Changes to a minibinder against a Bacteroidales HEPN domain-containing protein

The target was a HEPN domain-containing protein from Bacteroidales.

Target sequence: MLETKRFLYVGFMCHQVIEKALKAYWSKVLEEHPLKIHHLSRLAAKSGLTYELSEEQLDFIDSLEPLNIEARSPLYKDRLMKTLTEERCKELVKQTDELRLWIKSRL

Starting binder: MSLSKRQKKVVEFQDKVVKLLKSYLEKPSFDLMYEAYKVHLEFDEEDAKNLAPLILYIAKEKDPKTARELYKAMKEATREHRRRRQ

All structures and shifts in affinity described here were computed, with none measured experimentally.

Round 1. Binder arginine 6 was changed to tyrosine and tyrosine 24 to glutamine. Arg6 had no lasting contact, while Tyr24 lay against target Arg6, Tyr9 and Val10. Predicted affinity rose, and both changes entered the running best. Tyr6 settled on target Ala24 and Ser27, whereas Gln24 only grazed the target. The new ring's packing may have outweighed the packing given up, though neither change was tested alone.

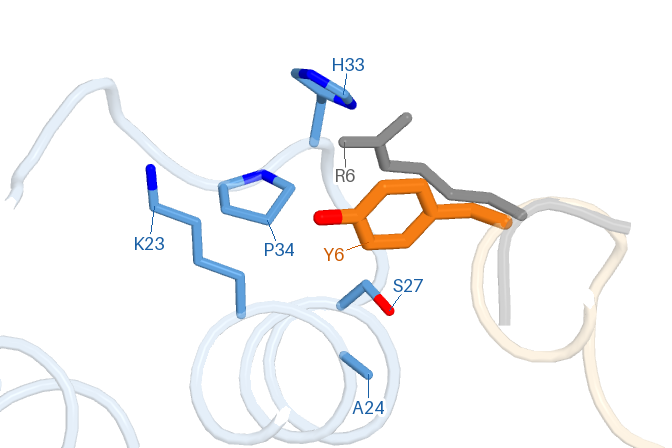
Arginine 6 to tyrosine, with the old side chain gray, the new one orange, and target residues including Ala24 and Ser27 blue. These views use one predicted model apiece and draw its polar contacts as dashes; some don't hold up in repeat predictions, and the text doesn't count them.

Round 2. In the binder's third helix, leucine 54 went to isoleucine and tyrosine 57 to glutamate. The leucine had touched target Tyr9, Phe12 and Ile69, and the tyrosine target Lys5 and Lys77. Predicted affinity held level, and the running best stood. Ile54 kept the same partners and Glu57 formed salt bridges to both lysines, perhaps an even trade of packing for charge pairing.

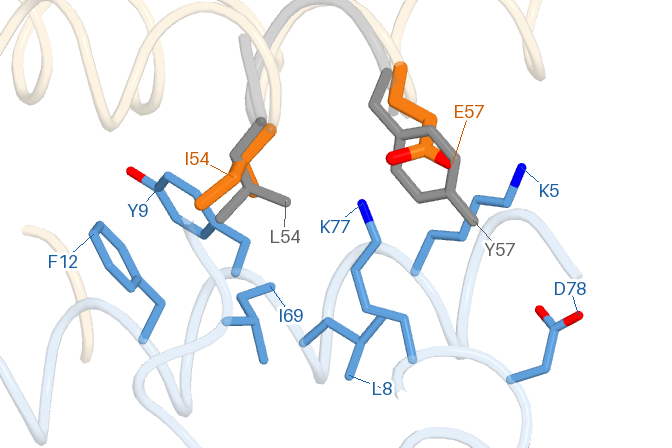
Leucine 54 to isoleucine and tyrosine 57 to glutamate, with target Lys5, Tyr9, Phe12, Ile69 and Lys77.

Round 3. The binder changes were tyrosine 6 to histidine, beside target Ala24 and Ser27, and leucine 25 to tyrosine, against target Cys89, Lys90 and Val93. Predicted affinity fell. His6 made no stable contact, Tyr25 lay on target Glu86 and Lys90, and the binder shifted. The tyrosine ring may have been too bulky for the leucine's site.

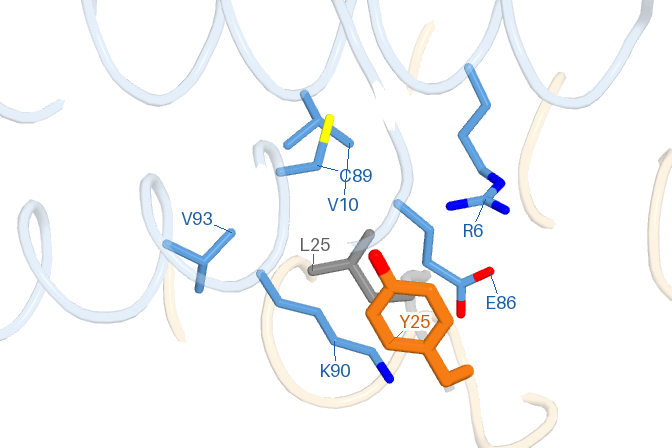
Leucine 25 to tyrosine, near target Glu86, Cys89, Lys90 and Val93.

Round 4. Binder tyrosine 6, on target Ala24 and Ser27, went to glutamate, and asparagine 50, on target Glu70, to lysine. With predicted affinity about the same, neither was kept. Glu6 lost touch with the target, while Lys50 stayed against Glu70. Either the ring was dispensable or a positive charge near that acid made up for it.

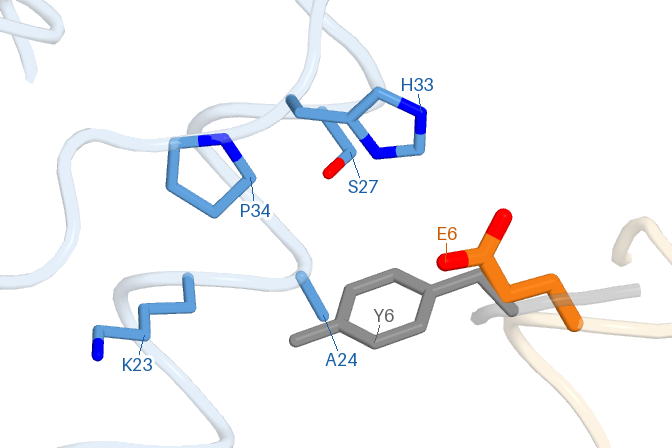
Tyrosine 6 to glutamate, beside target Ala24 and Ser27.

Round 5. This round took binder glutamine 14 to glutamate and phenylalanine 30 to methionine. The glutamine had rested on target Val17 and Arg100, and the phenylalanine had brushed target Leu2 and Arg6. Predicted affinity scarcely moved. Glu14 added contact with target Ala21 but formed no salt bridge to Arg100, and Met30 found no regular partner, which may explain why little changed.

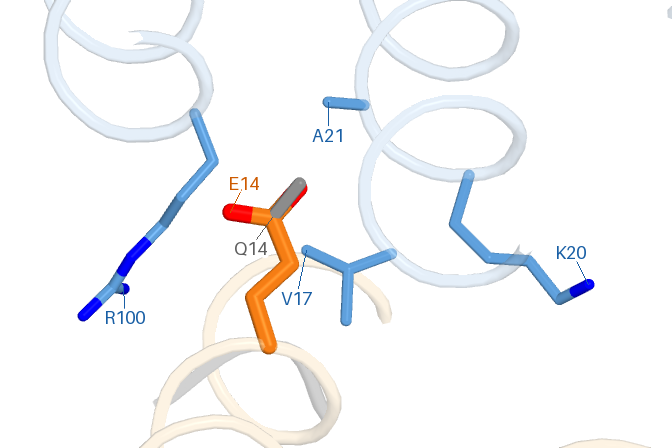
Glutamine 14 to glutamate, with target Val17, Ala21 and Arg100.

Round 6. In the binder's second helix, methionine 33 and histidine 40, which touched target Tyr9 and Met13 respectively, were each changed to leucine. The pair left predicted affinity essentially unchanged and was set aside. Each leucine kept its predecessor's partner, suggesting that a medium-sized nonpolar side chain sufficed at both sites.

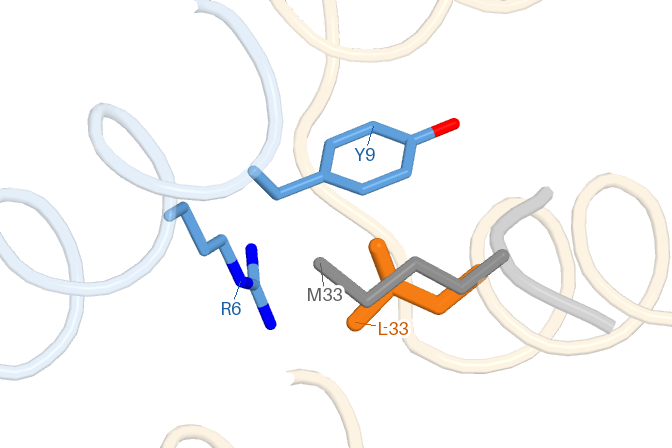
Methionine 33 to leucine, beside target Arg6 and Tyr9.

Round 7. Binder valine 18, against target Asp97, was changed to arginine, and tyrosine 57, against target Lys5 and Lys77, to histidine. Predicted affinity fell sharply. Arg18 made a salt bridge to Asp97 but also came close to target Arg100, and His57 retained only Lys5. Repulsion between the arginines may have disturbed the first helix, since binder Leu3 and Tyr6 also lost contacts, but the histidine could have contributed.

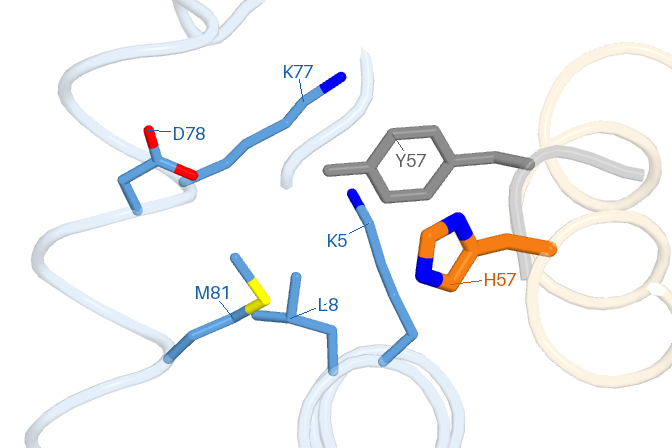
Tyrosine 57 to histidine, near target Lys5 and Lys77.

Round 8. Binder leucine 3 went to aspartate and phenylalanine 13 to leucine. They had contacted target Leu107 and Lys20, respectively. There was no appreciable change in predicted affinity. Asp3 had no persistent contact, while Leu13 still reached Lys20, so neither the loop's contact nor the aromatic ring seemed essential.

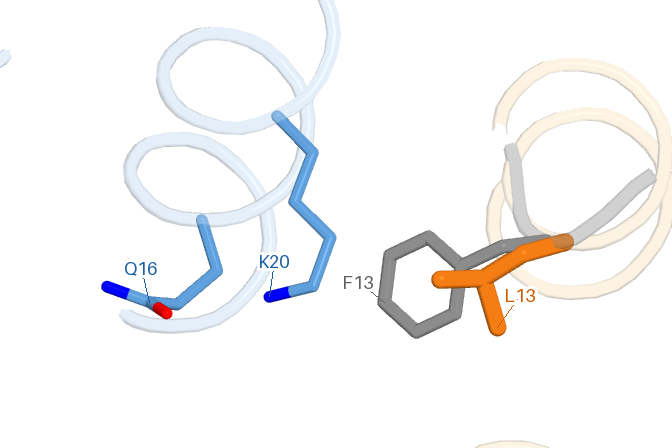
Phenylalanine 13 to leucine, with target Gln16 and Lys20.

Round 9. Binder serine 2, which had no regular partner, was changed to proline, and glutamine 7, hydrogen-bonded to the backbone of target Ala24, to glutamate. Predicted affinity rose, making this the running best. Glu7 lay against target Lys28 and hydrogen-bonded to its backbone and to target Ser27. Pro2 only brushed Lys28, but the backbone of binder Met1 gained a hydrogen bond to that lysine. These bonds probably secured the binder's amino terminus, perhaps helped by proline's rigidity.

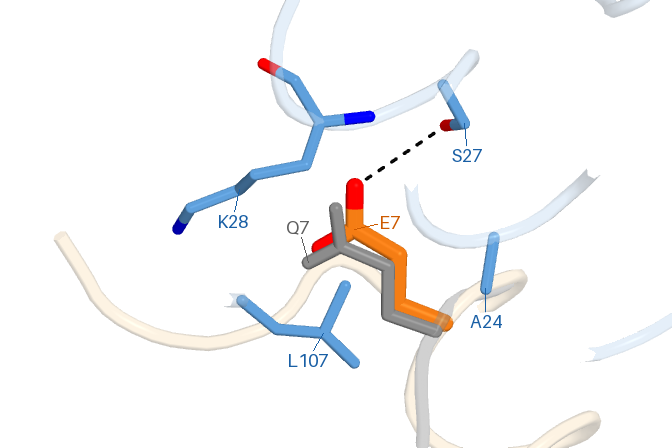
Glutamine 7 to glutamate, beside target Ala24, Ser27 and Lys28.

Round 10. Binder aspartate 47, salt-bridged to target Lys20, went to glutamate, and tyrosine 57, resting on target Lys5, to asparagine. Predicted affinity stayed about where it was, and neither change was retained. Glu47 preserved the bridge but approached the like charge of target Glu19, while Asn57 hydrogen-bonded to Lys5. Keeping both lysines engaged was apparently enough.

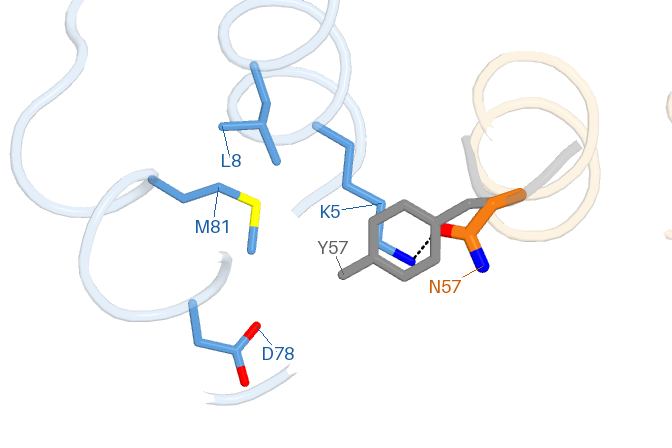
Tyrosine 57 to asparagine, near target Lys5 and Leu8.

Round 11. The binder changes were valine 10 to leucine and asparagine 50 to lysine. The valine had touched target Lys20 and Ala24, and the asparagine had hydrogen-bonded to target Glu70. Predicted affinity was much the same. Leu10 additionally reached target Lys23, and Lys50 formed a salt bridge to Glu70 and a hydrogen bond to target His38. The extra contacts brought no evident gain, possibly because ordering and desolvating a lysine has its own cost.

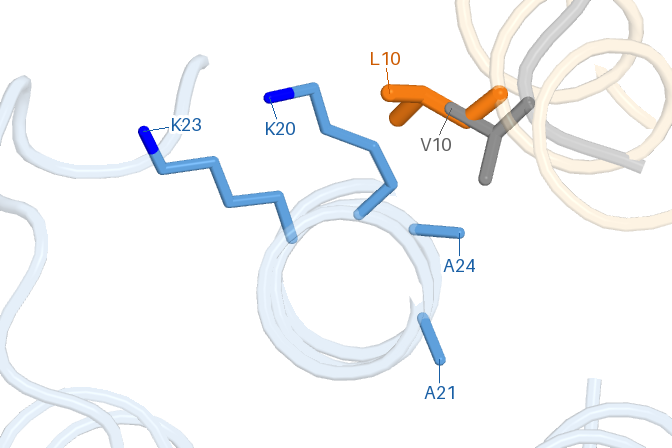
Valine 10 to leucine, with target Lys20, Lys23 and Ala24.

Round 12. Binder leucine 51, seated on target Tyr9, Phe12 and Met13, was changed to glutamate. Glutamate 61, which touched target Met1 and Leu2 and paired with target Lys5, went to aspartate. Together they lowered predicted affinity. Glu51 kept its neighbours and hydrogen-bonded to Tyr9, but a carboxylate probably paid a penalty in such nonpolar surroundings. The shorter Asp61 held the salt bridge yet lost Met1 and Leu2, another possible cost.

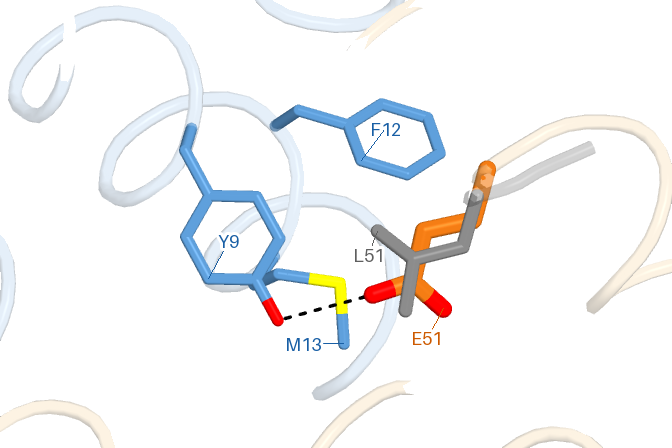
Leucine 51 to glutamate, with target Tyr9, Phe12 and Met13.

Round 13. Binder valine 10, on target Lys20 and Ala24, went to asparagine, and glutamine 14, on target Arg100, to alanine. Predicted affinity remained steady, as did the running best. Asn10 kept the valine's partners, Ala14 only skimmed the target, and binder Asp15 gained a salt bridge to target Lys104. Both positions seemed permissive, although that bridge may have masked a loss.

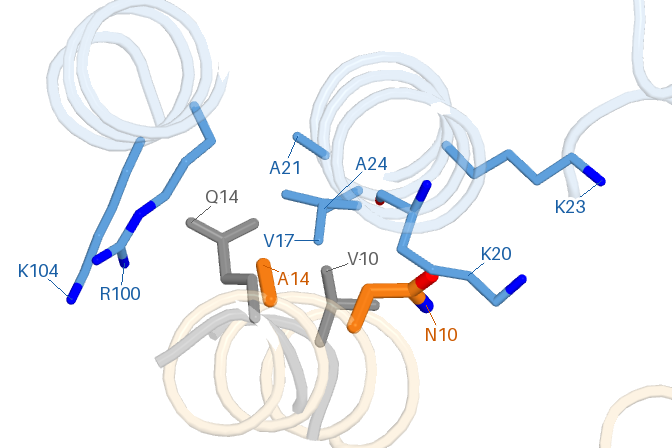
Valine 10 to asparagine and glutamine 14 to alanine, with target Lys20, Ala24, Arg100 and Lys104.

Round 14. Binder glutamate 7, hydrogen-bonded to target Ser27 and Lys28, was changed to alanine, and leucine 51, on target Tyr9, Phe12 and Met13, to valine. A fall in predicted affinity followed. Ala7 could not make those bonds, binder Met1 lost its own bond to Lys28, and Val51 no longer reached Tyr9. Shortening either side chain could have been responsible.

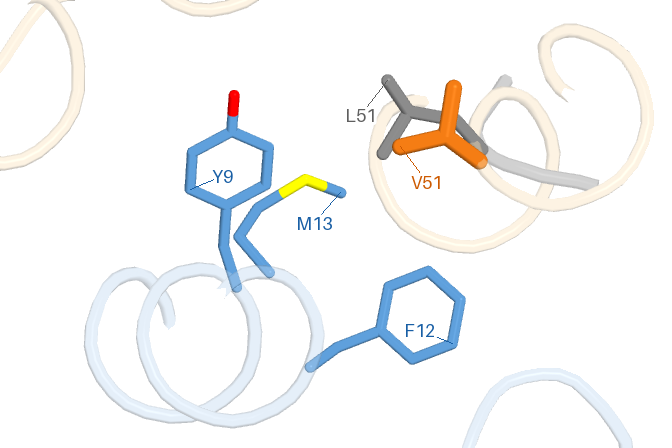
Leucine 51 to valine, beside target Tyr9, Phe12 and Met13.

Round 15. Binder glutamine 24, lightly touching target Arg6 and Tyr9, went to tryptophan, and leucine 51, on target Tyr9, Phe12 and Met13, to arginine. Predicted affinity dropped. Trp24 made fuller contact with both its neighbours. Arg51 paired with target Glu70 but kept only Phe12 of the nonpolar patch, and binder Glu7 lost its hydrogen bonds. Those losses plausibly outweighed the new contacts.

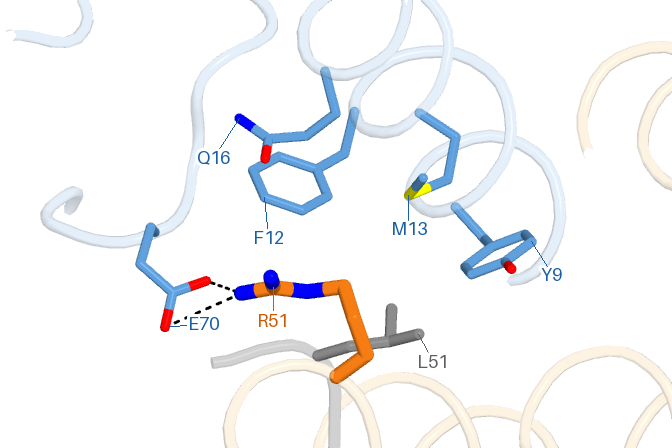
Leucine 51 to arginine, with target Tyr9, Phe12, Met13 and Glu70.

Round 16. Binder proline 28, against target Arg6, was changed to glutamine, and isoleucine 58, against target Lys5, Arg6 and Tyr9, to phenylalanine. The result was lower predicted affinity. Gln28 made only glancing contact, Phe58 retained just Lys5, and binder Glu61 left target Met1 and Leu2. The ring may have fitted poorly, or the loop may have loosened without its proline.

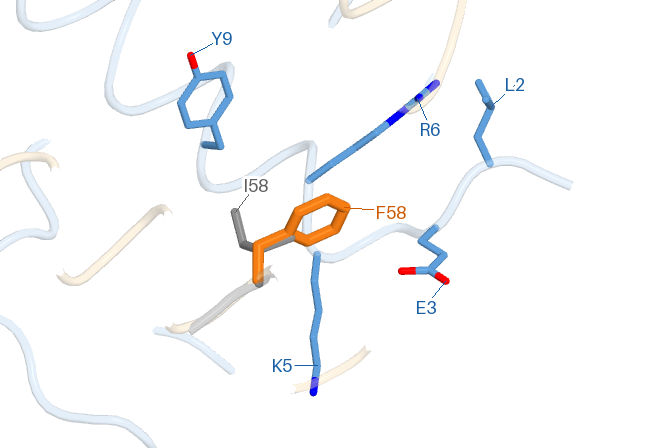
Isoleucine 58 to phenylalanine, near target Lys5, Arg6 and Tyr9.

Round 17. Binder tyrosine 6, now lying on target Ser27 and Pro34, went to aspartate, and glutamate 7, bonded to target Ser27 and Lys28, to threonine. Predicted affinity fell steeply. Asp6 had no lasting contact, Thr7 touched only target Leu107, and binder Met1 lost its bond to Lys28. Removing the ring and the hydrogen bonds together probably loosened this end of the helix.

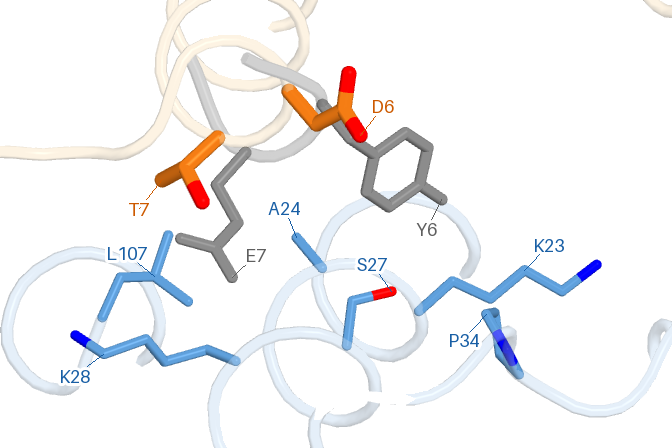
Tyrosine 6 to aspartate and glutamate 7 to threonine, with target Ser27, Lys28, Pro34 and Leu107.

The best design overall came from round 9. It carried serine 2 to proline, arginine 6 to tyrosine, glutamine 7 to glutamate and tyrosine 24 to glutamine, and had a confidently modelled interface and higher predicted affinity than the start.

Final binder: MPLSKYEKKVVEFQDKVVKLLKSQLEKPSFDLMYEAYKVHLEFDEEDAKNLAPLILYIAKEKDPKTARELYKAMKEATREHRRRRQ

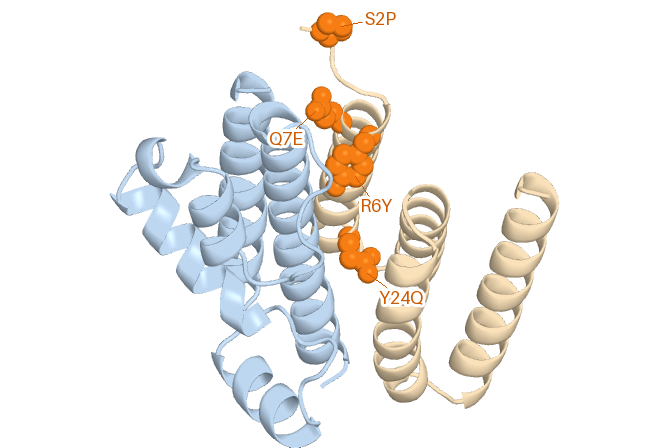
The final complex, with the target pale blue, the binder pale orange and the side chains that differ from the start as orange spheres.

The predictions favored aliphatic binder side chains of the original size at the nonpolar sites: Leu51 on target Tyr9, Phe12 and Met13, Ile58 beside target Tyr9, and Leu25 by target Cys89 and Val93. Near target Ser27 and Lys28, they favored a hydrogen-bonding glutamate at binder position 7, accompanied by Pro2 and Tyr6. Binder Asp15, Lys22, Asp47 and Glu61 supplied opposite charges for target Arg100, Asp97, Lys20 and Lys5, respectively. Binder positions 10, 13, 14, 33, 40, 50 and 54 accepted the alternatives tried.

Because changes came in pairs, the preferences at single positions remained inferences. On that basis, the predictions argued against a charged or smaller side chain at binder position 51, aromatic rings at 25 or 58, shorter side chains at 7 or 61, and an arginine at 18 next to target Arg100.